Minibinder design against S4 domain-containing protein YaaA

Target sequence: MVKYVNISTNTITLGQFLKLADIIQSGGMAKWFLSEHKVFINGELEQRRGRKLKENDRVEIDGIGMFQITRG

Starting binder: PRPGETERERLEREYEEAKDKAMAYHLSLMLAAARFSEAIRSGRPTREEEERFLRERRKFFEAAREEEEALRRLLQ

Structure prediction before any mutation:
Amino acid sequence: MVKYVNISTNTITLGQFLKLADIIQSGGMAKWFLSEHKVFINGELEQRRGRKLKENDRVEIDGIGMFQITRG
Amino acid sequence: PRPGETERERLEREYEEAKDKAMAYHLSLMLAAARFSEAIRSGRPTREEEERFLRERRKFFEAAREEEEALRRLLQ
């Protein structure tokens, strides 16, 4: 099941996404979370919290689920 | 150490970093525990899930201890 996450800007970083999706509670957690969990953006492994995400990007997080970015 | 940072600012930053780490590792531990519980309920082999759970538990307890010490230093 894919959960949709709406953004109010043209892009957000992966770290900001993790907080927006309620996966982490603070931005500072992002580096530690990403050291423990594999994340795939449109099928490509990504470990950088600064990776930019945009509308229609798909984010898969091992052990948690799949998300798709919307903008509206 | 960072340019212009006071000792109190450094202790605050170190506490915040330790807290963020402990919170992230707590989440990792909860996820590992859920996988271990699901393996037990499903009757699947559980050794890998148990080993991961125990590893995540050790990592969390160590991070929690580090957070407590960082807070102690900040409050002294």

All structures and effects on binding described here are computed predictions, not laboratory measurements.

1. Y25K/S28P/A34R alters the binder's first helix, where Y25 rests against target E36, S28 hydrogen-bonds to target H37, and A34 has no stable contact. Grafting these mutations onto the starting design greatly loosens its predicted grip, and the binder can no longer be placed reliably on the target. A proline distorting the helix is a likely cause, though the three effects cannot be separated.

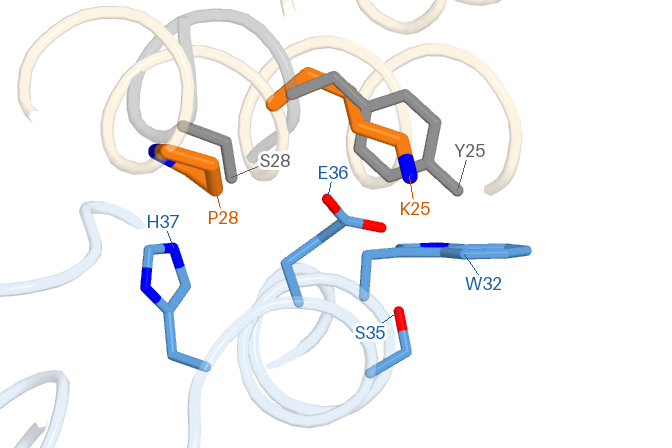
Y25K and S28P near target W32, S35, E36 and H37, with old side chains gray, new ones orange and target residues blue. Dashes in these pictures mark polar contacts in a single prediction; the description keeps to bonds found in a majority of the models.

2. F61E/E68A changes two second-helix residues, neither in steady contact with the target. Following these mutations, the binder is predicted to bind more strongly, and it becomes the best design so far. The new residues also stay off the target, so contacts do not explain the gain.

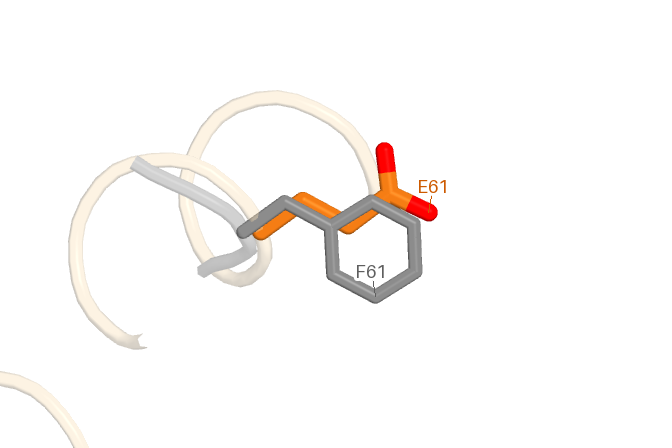
F61E, with no target residue nearby.

3. E38G replaces a first-helix glutamate outside the interface. By the model's reckoning, this variant is a much weaker binder than the best design so far, and it is dropped. Its bound position is uncertain, perhaps because the flexible glycine destabilizes the helix that faces the target.

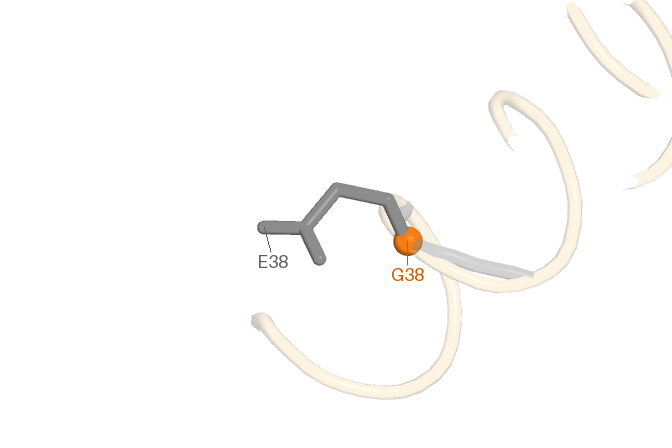
E38G, with no target residue nearby.

4. E51R reverses a charge at a second-helix position with no lasting target contact. The binder carrying it roughly matches the best design so far in predicted binding, and the mutation is not kept. The arginine finds no target partner either, suggesting that charge here matters little.

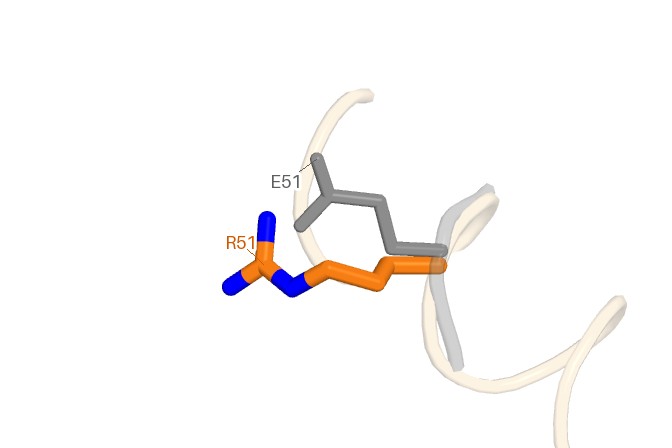
E51R, with no target residue nearby.

5. A24Y/E56Q changes binder A24, which lies against target W32, and binder E56, which sits near the like charge of target E36. Within the binder, this change sharply decreases predicted affinity and is discarded. No dependable complex emerges. Tyrosine may be too large for the alanine's space, outweighing any relief from removing the charge.

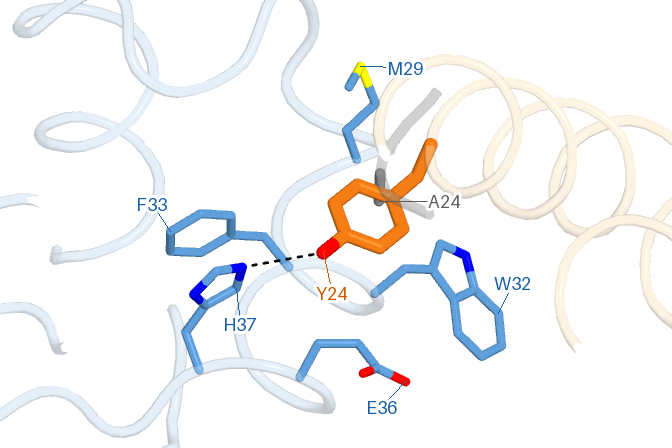
A24Y among target M29, W32, F33, E36 and H37.

6. S28V replaces the serine that hydrogen-bonds to target H37. This variant is expected to bind far better and becomes the best design so far. The valine nestles against target F33 and E36, while binder A24 gains contact with target M29 and F33, and binder Y25 with target W32. A small nonpolar side chain seems to seat the helix on this largely hydrophobic patch better than the hydrogen bond does.

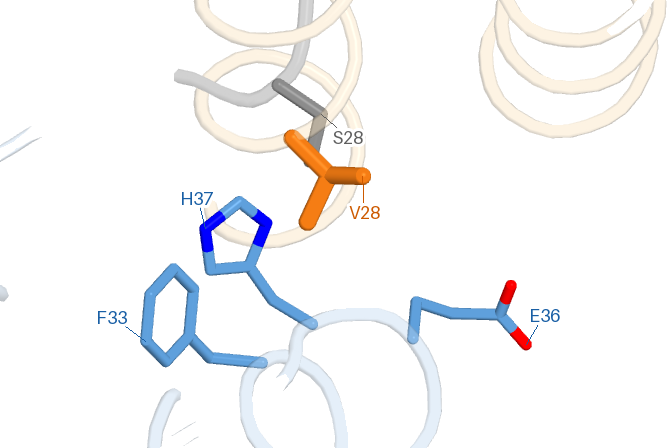
S28V beside target F33, E36 and H37.

7. K21F/M23F/A24V alters the first helix, where K21 touches target W32, M23 touches target M29, and A24 meets both of those and target F33. Grafting the set onto the best design so far greatly loosens its modelled grip, so it is dropped. The binder has no clear placement. Although all three replacements are hydrophobic, their bulk may spoil a close fit.

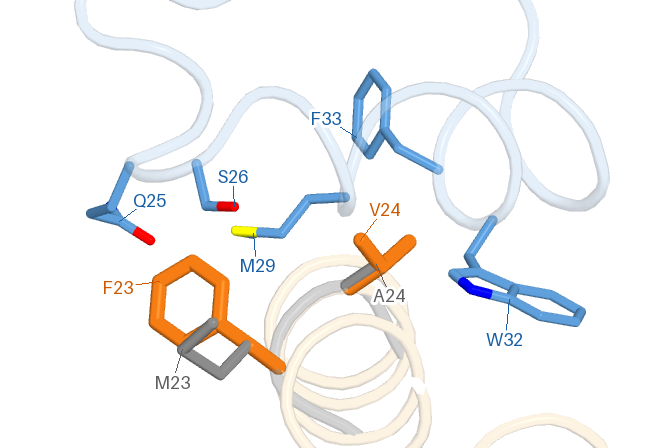
A24V and M23F near target Q25, S26, M29, W32 and F33.

8. R2G/R8Q removes arginines from the binder's opening loop and first helix, neither with a regular target partner. Following these mutations, predicted binding is much weaker, and neither is kept. The complex becomes uncertain, a result the contacts do not explain.

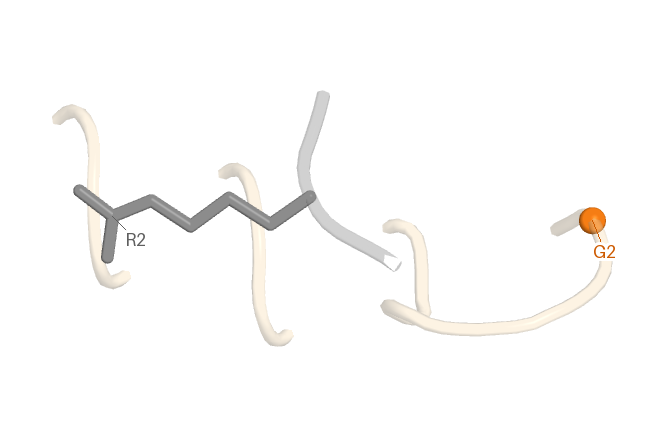
R2G, with no target residue nearby.

9. L27V/R52A shortens binder L27, which rests on target I23 and F33, and binder R52, which hydrogen-bonds to the backbone of target E36. By the model's reckoning, the variant binds far more weakly than the best design so far and is set aside. It has no reliable bound structure. Lost hydrophobic reach, the lost hydrogen bond or both could be responsible.

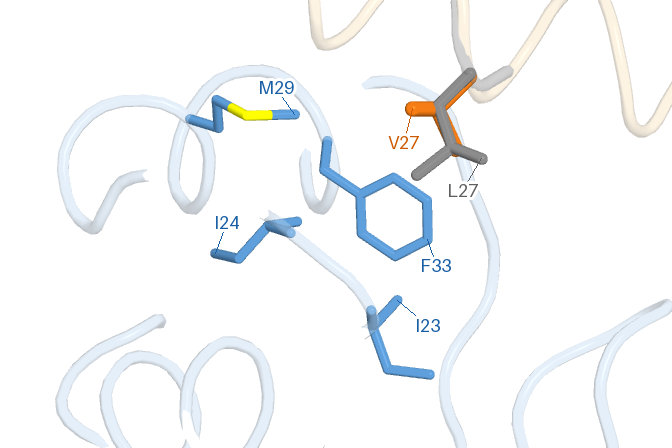
L27V near target I23, I24, M29 and F33.

10. E17M/L31Y changes binder E17, which only grazes target W32, and binder L31, which fits against target H37 and I64. The binder carrying this pair falls far short of the best design so far in predicted binding and is discarded. Its docking is unresolved. The larger, more polar tyrosine may not suit the leucine's site, although E17M could contribute.

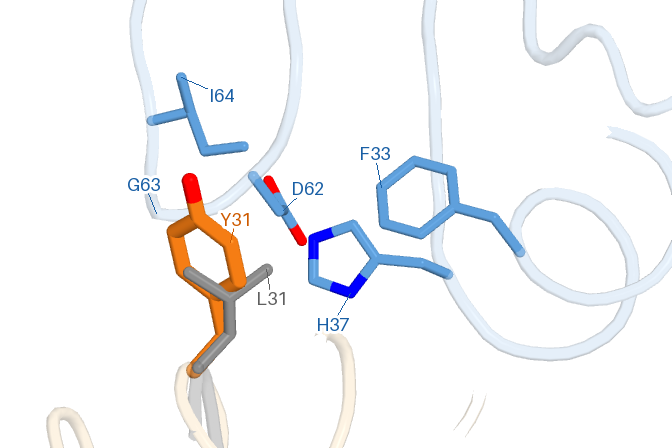
L31Y near target F33, H37, D62, G63 and I64.

11. A24E/Y25W/V28I enlarges three binder residues that together cover target M29, W32, F33 and E36. The change steeply decreases computed affinity and is not kept. No trustworthy arrangement is found. Crowding is plausible, as in the other variants that enlarge binder A24, and glutamate would also bring a charge against nonpolar side chains.

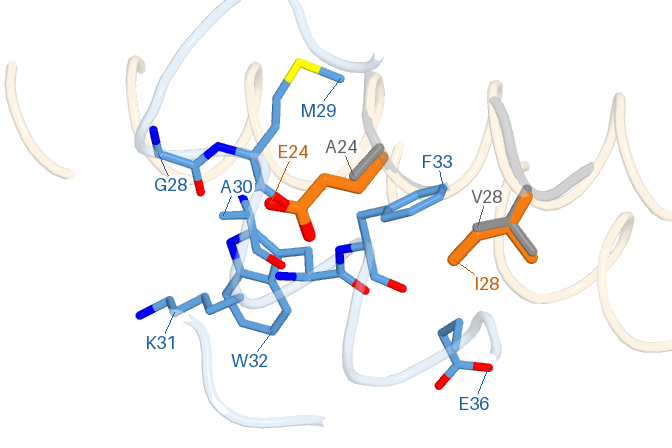
A24E and V28I facing target residues that include M29, W32, F33 and E36.

12. A34E adds a charge at a first-helix position without a persistent target contact. This variant is expected to bind far worse, so the alanine stays. The binder's position becomes uncertain, and no lost contact explains why. Position 34 may have little tolerance for long, charged side chains, which would also fit the variant containing A34R.

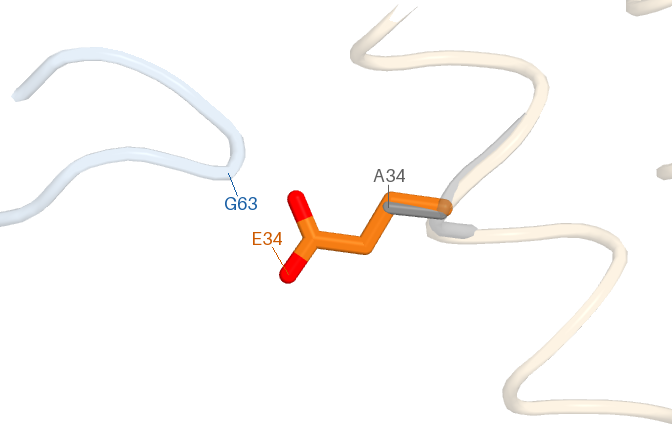
A34E near target G63.

13. D20G/R52H changes binder D20, which hydrogen-bonds to target S26 and lies against target G28 and M29, and binder R52, which bonds to the target's E36 backbone. Grafting the pair onto the best design so far greatly loosens its predicted grip, and it is dropped. No convincing complex forms. Both mutations may remove polar anchors, and glycine may also weaken the helix.

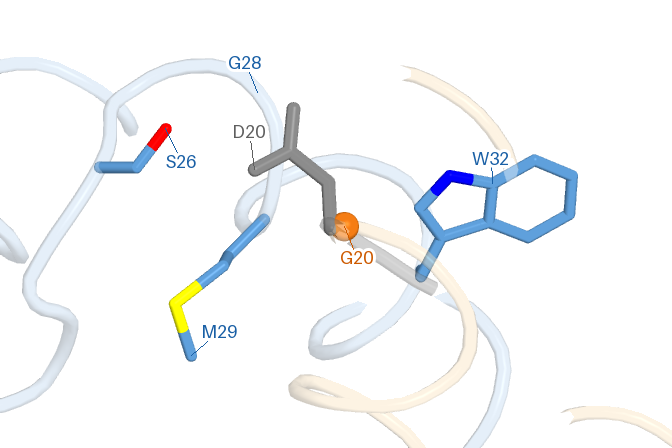
D20G near target S26, G28, M29 and W32.

14. Y25F/L74A removes the hydroxyl from binder Y25, which leans on target W32 and E36, and trims binder L74, outside the interface. Following these mutations, the binder is predicted to bind about as strongly as before, so the best design so far stands. Phenylalanine keeps the same partners, suggesting that the hydroxyl is dispensable.

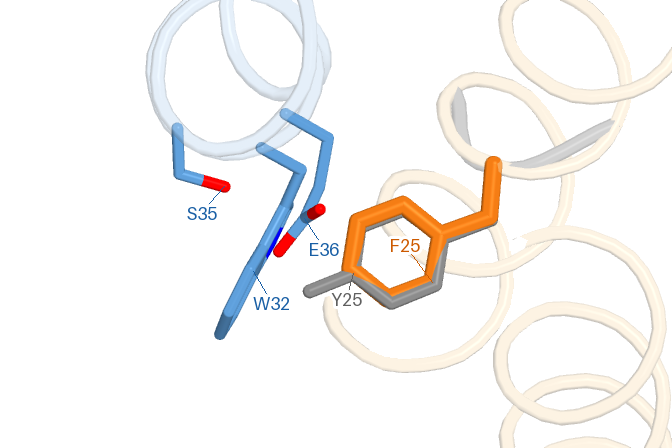
Y25F beside target W32, S35 and E36.

15. K21I replaces the lysine lying against target W32. By the model's reckoning, this variant is a much weaker binder than the best design so far, and the lysine stays. The binder cannot be positioned with confidence. Lysine's long, flexible chain may lie along the tryptophan ring in a way that branched isoleucine cannot.

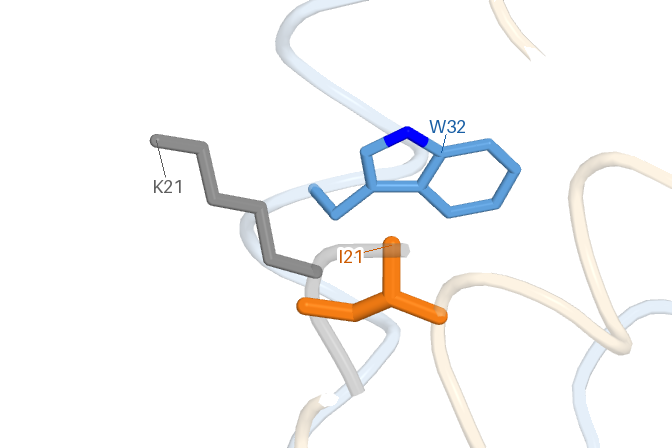
K21I beside target W32.

16. E16R/Y25F/E56L changes binder E16, which has no steady target partner, Y25, which touches target W32 and E36, and E56, whose negative charge is near target E36. The binder carrying these mutations outperforms the best design so far in predicted binding and takes its place. Binder R16 stays off the target and F25 keeps the tyrosine's contacts, while L56 now rests against target E36 and binder R55 gains a salt bridge to it. Relief of charge repulsion is a likely reason, though no variant tests E56L alone.

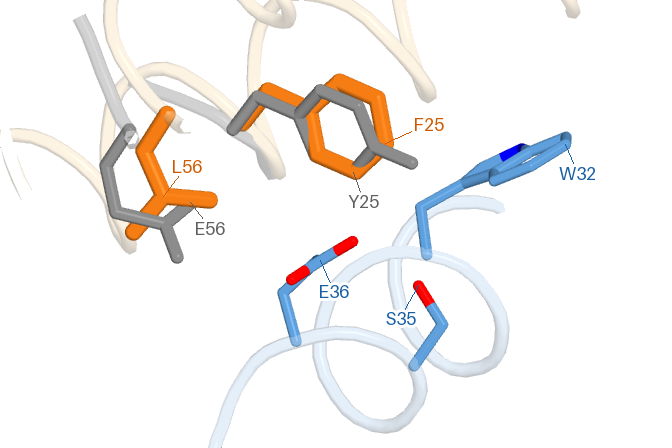
Y25F and E56L near target W32, S35 and E36.

17. D20L replaces the aspartate that hydrogen-bonds to target S26 and touches target G28 and M29. Within the binder, this change greatly decreases predicted affinity and is discarded. The bound arrangement is no longer well defined. Leucine favors helices but, like glycine, offers no side-chain hydrogen bond, which suggests that the polar contact matters.

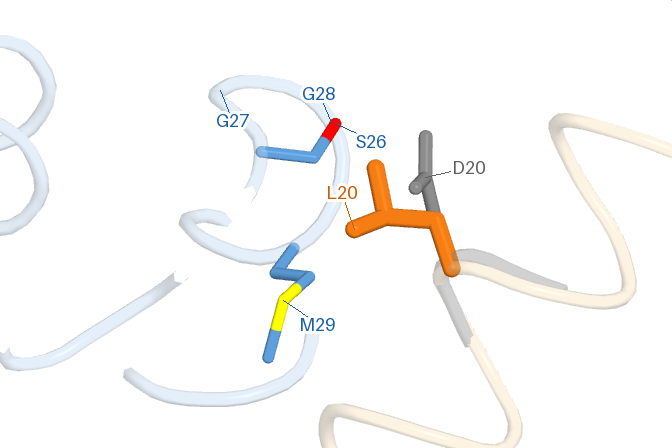
D20L near target S26, G27, G28 and M29.

The best design overall is variant 16, which carries E16R/Y25F/S28V/E56L/F61E/E68A. It is predicted to bind far better than the starting design, with a confidently modelled interface.

Final binder: PRPGETERERLEREYREAKDKAMAFHLVLMLAAARFSEAIRSGRPTREEEERFLRLRRKFEEAAREEAEALRRLLQ

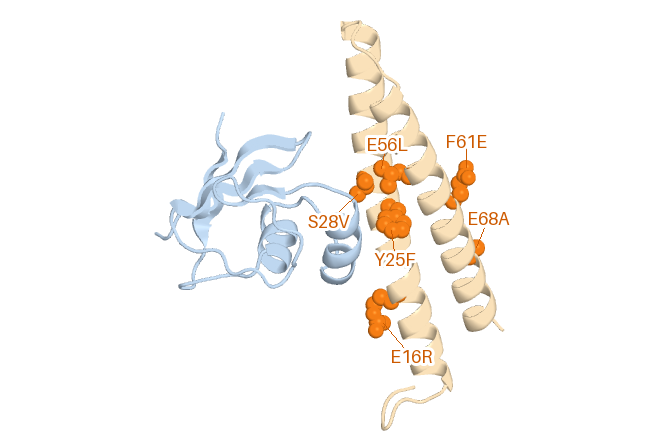
The final complex, with the target pale blue, the binder pale orange and side chains that differ from the start as orange spheres.

The predictions favor a binder helix fitted closely to target M29, W32 and F33. At its center are small nonpolar side chains, alanine at binder position 24 and valine at 28. Around them, binder K21 and an aromatic ring at 25 cover target W32, binder M23 meets target M29, and leucines at 27 and 31 reach target I23 and I64, respectively.

At the edges, the predictions favor matched polar partners, binder D20 for target S26 and binder R35 for target D62. Target E36 is best met by an uncharged leucine at binder position 56, salt bridges from binder R55 and K59, and a hydrogen bond from binder R52 to its backbone. Single mutations argue against leucine at binder position 20, isoleucine at 21, glutamate at 34 and glycine at 38. Larger residues at 24 or 31 and proline at 28 also look unfavorable, although that evidence comes only from combined mutations.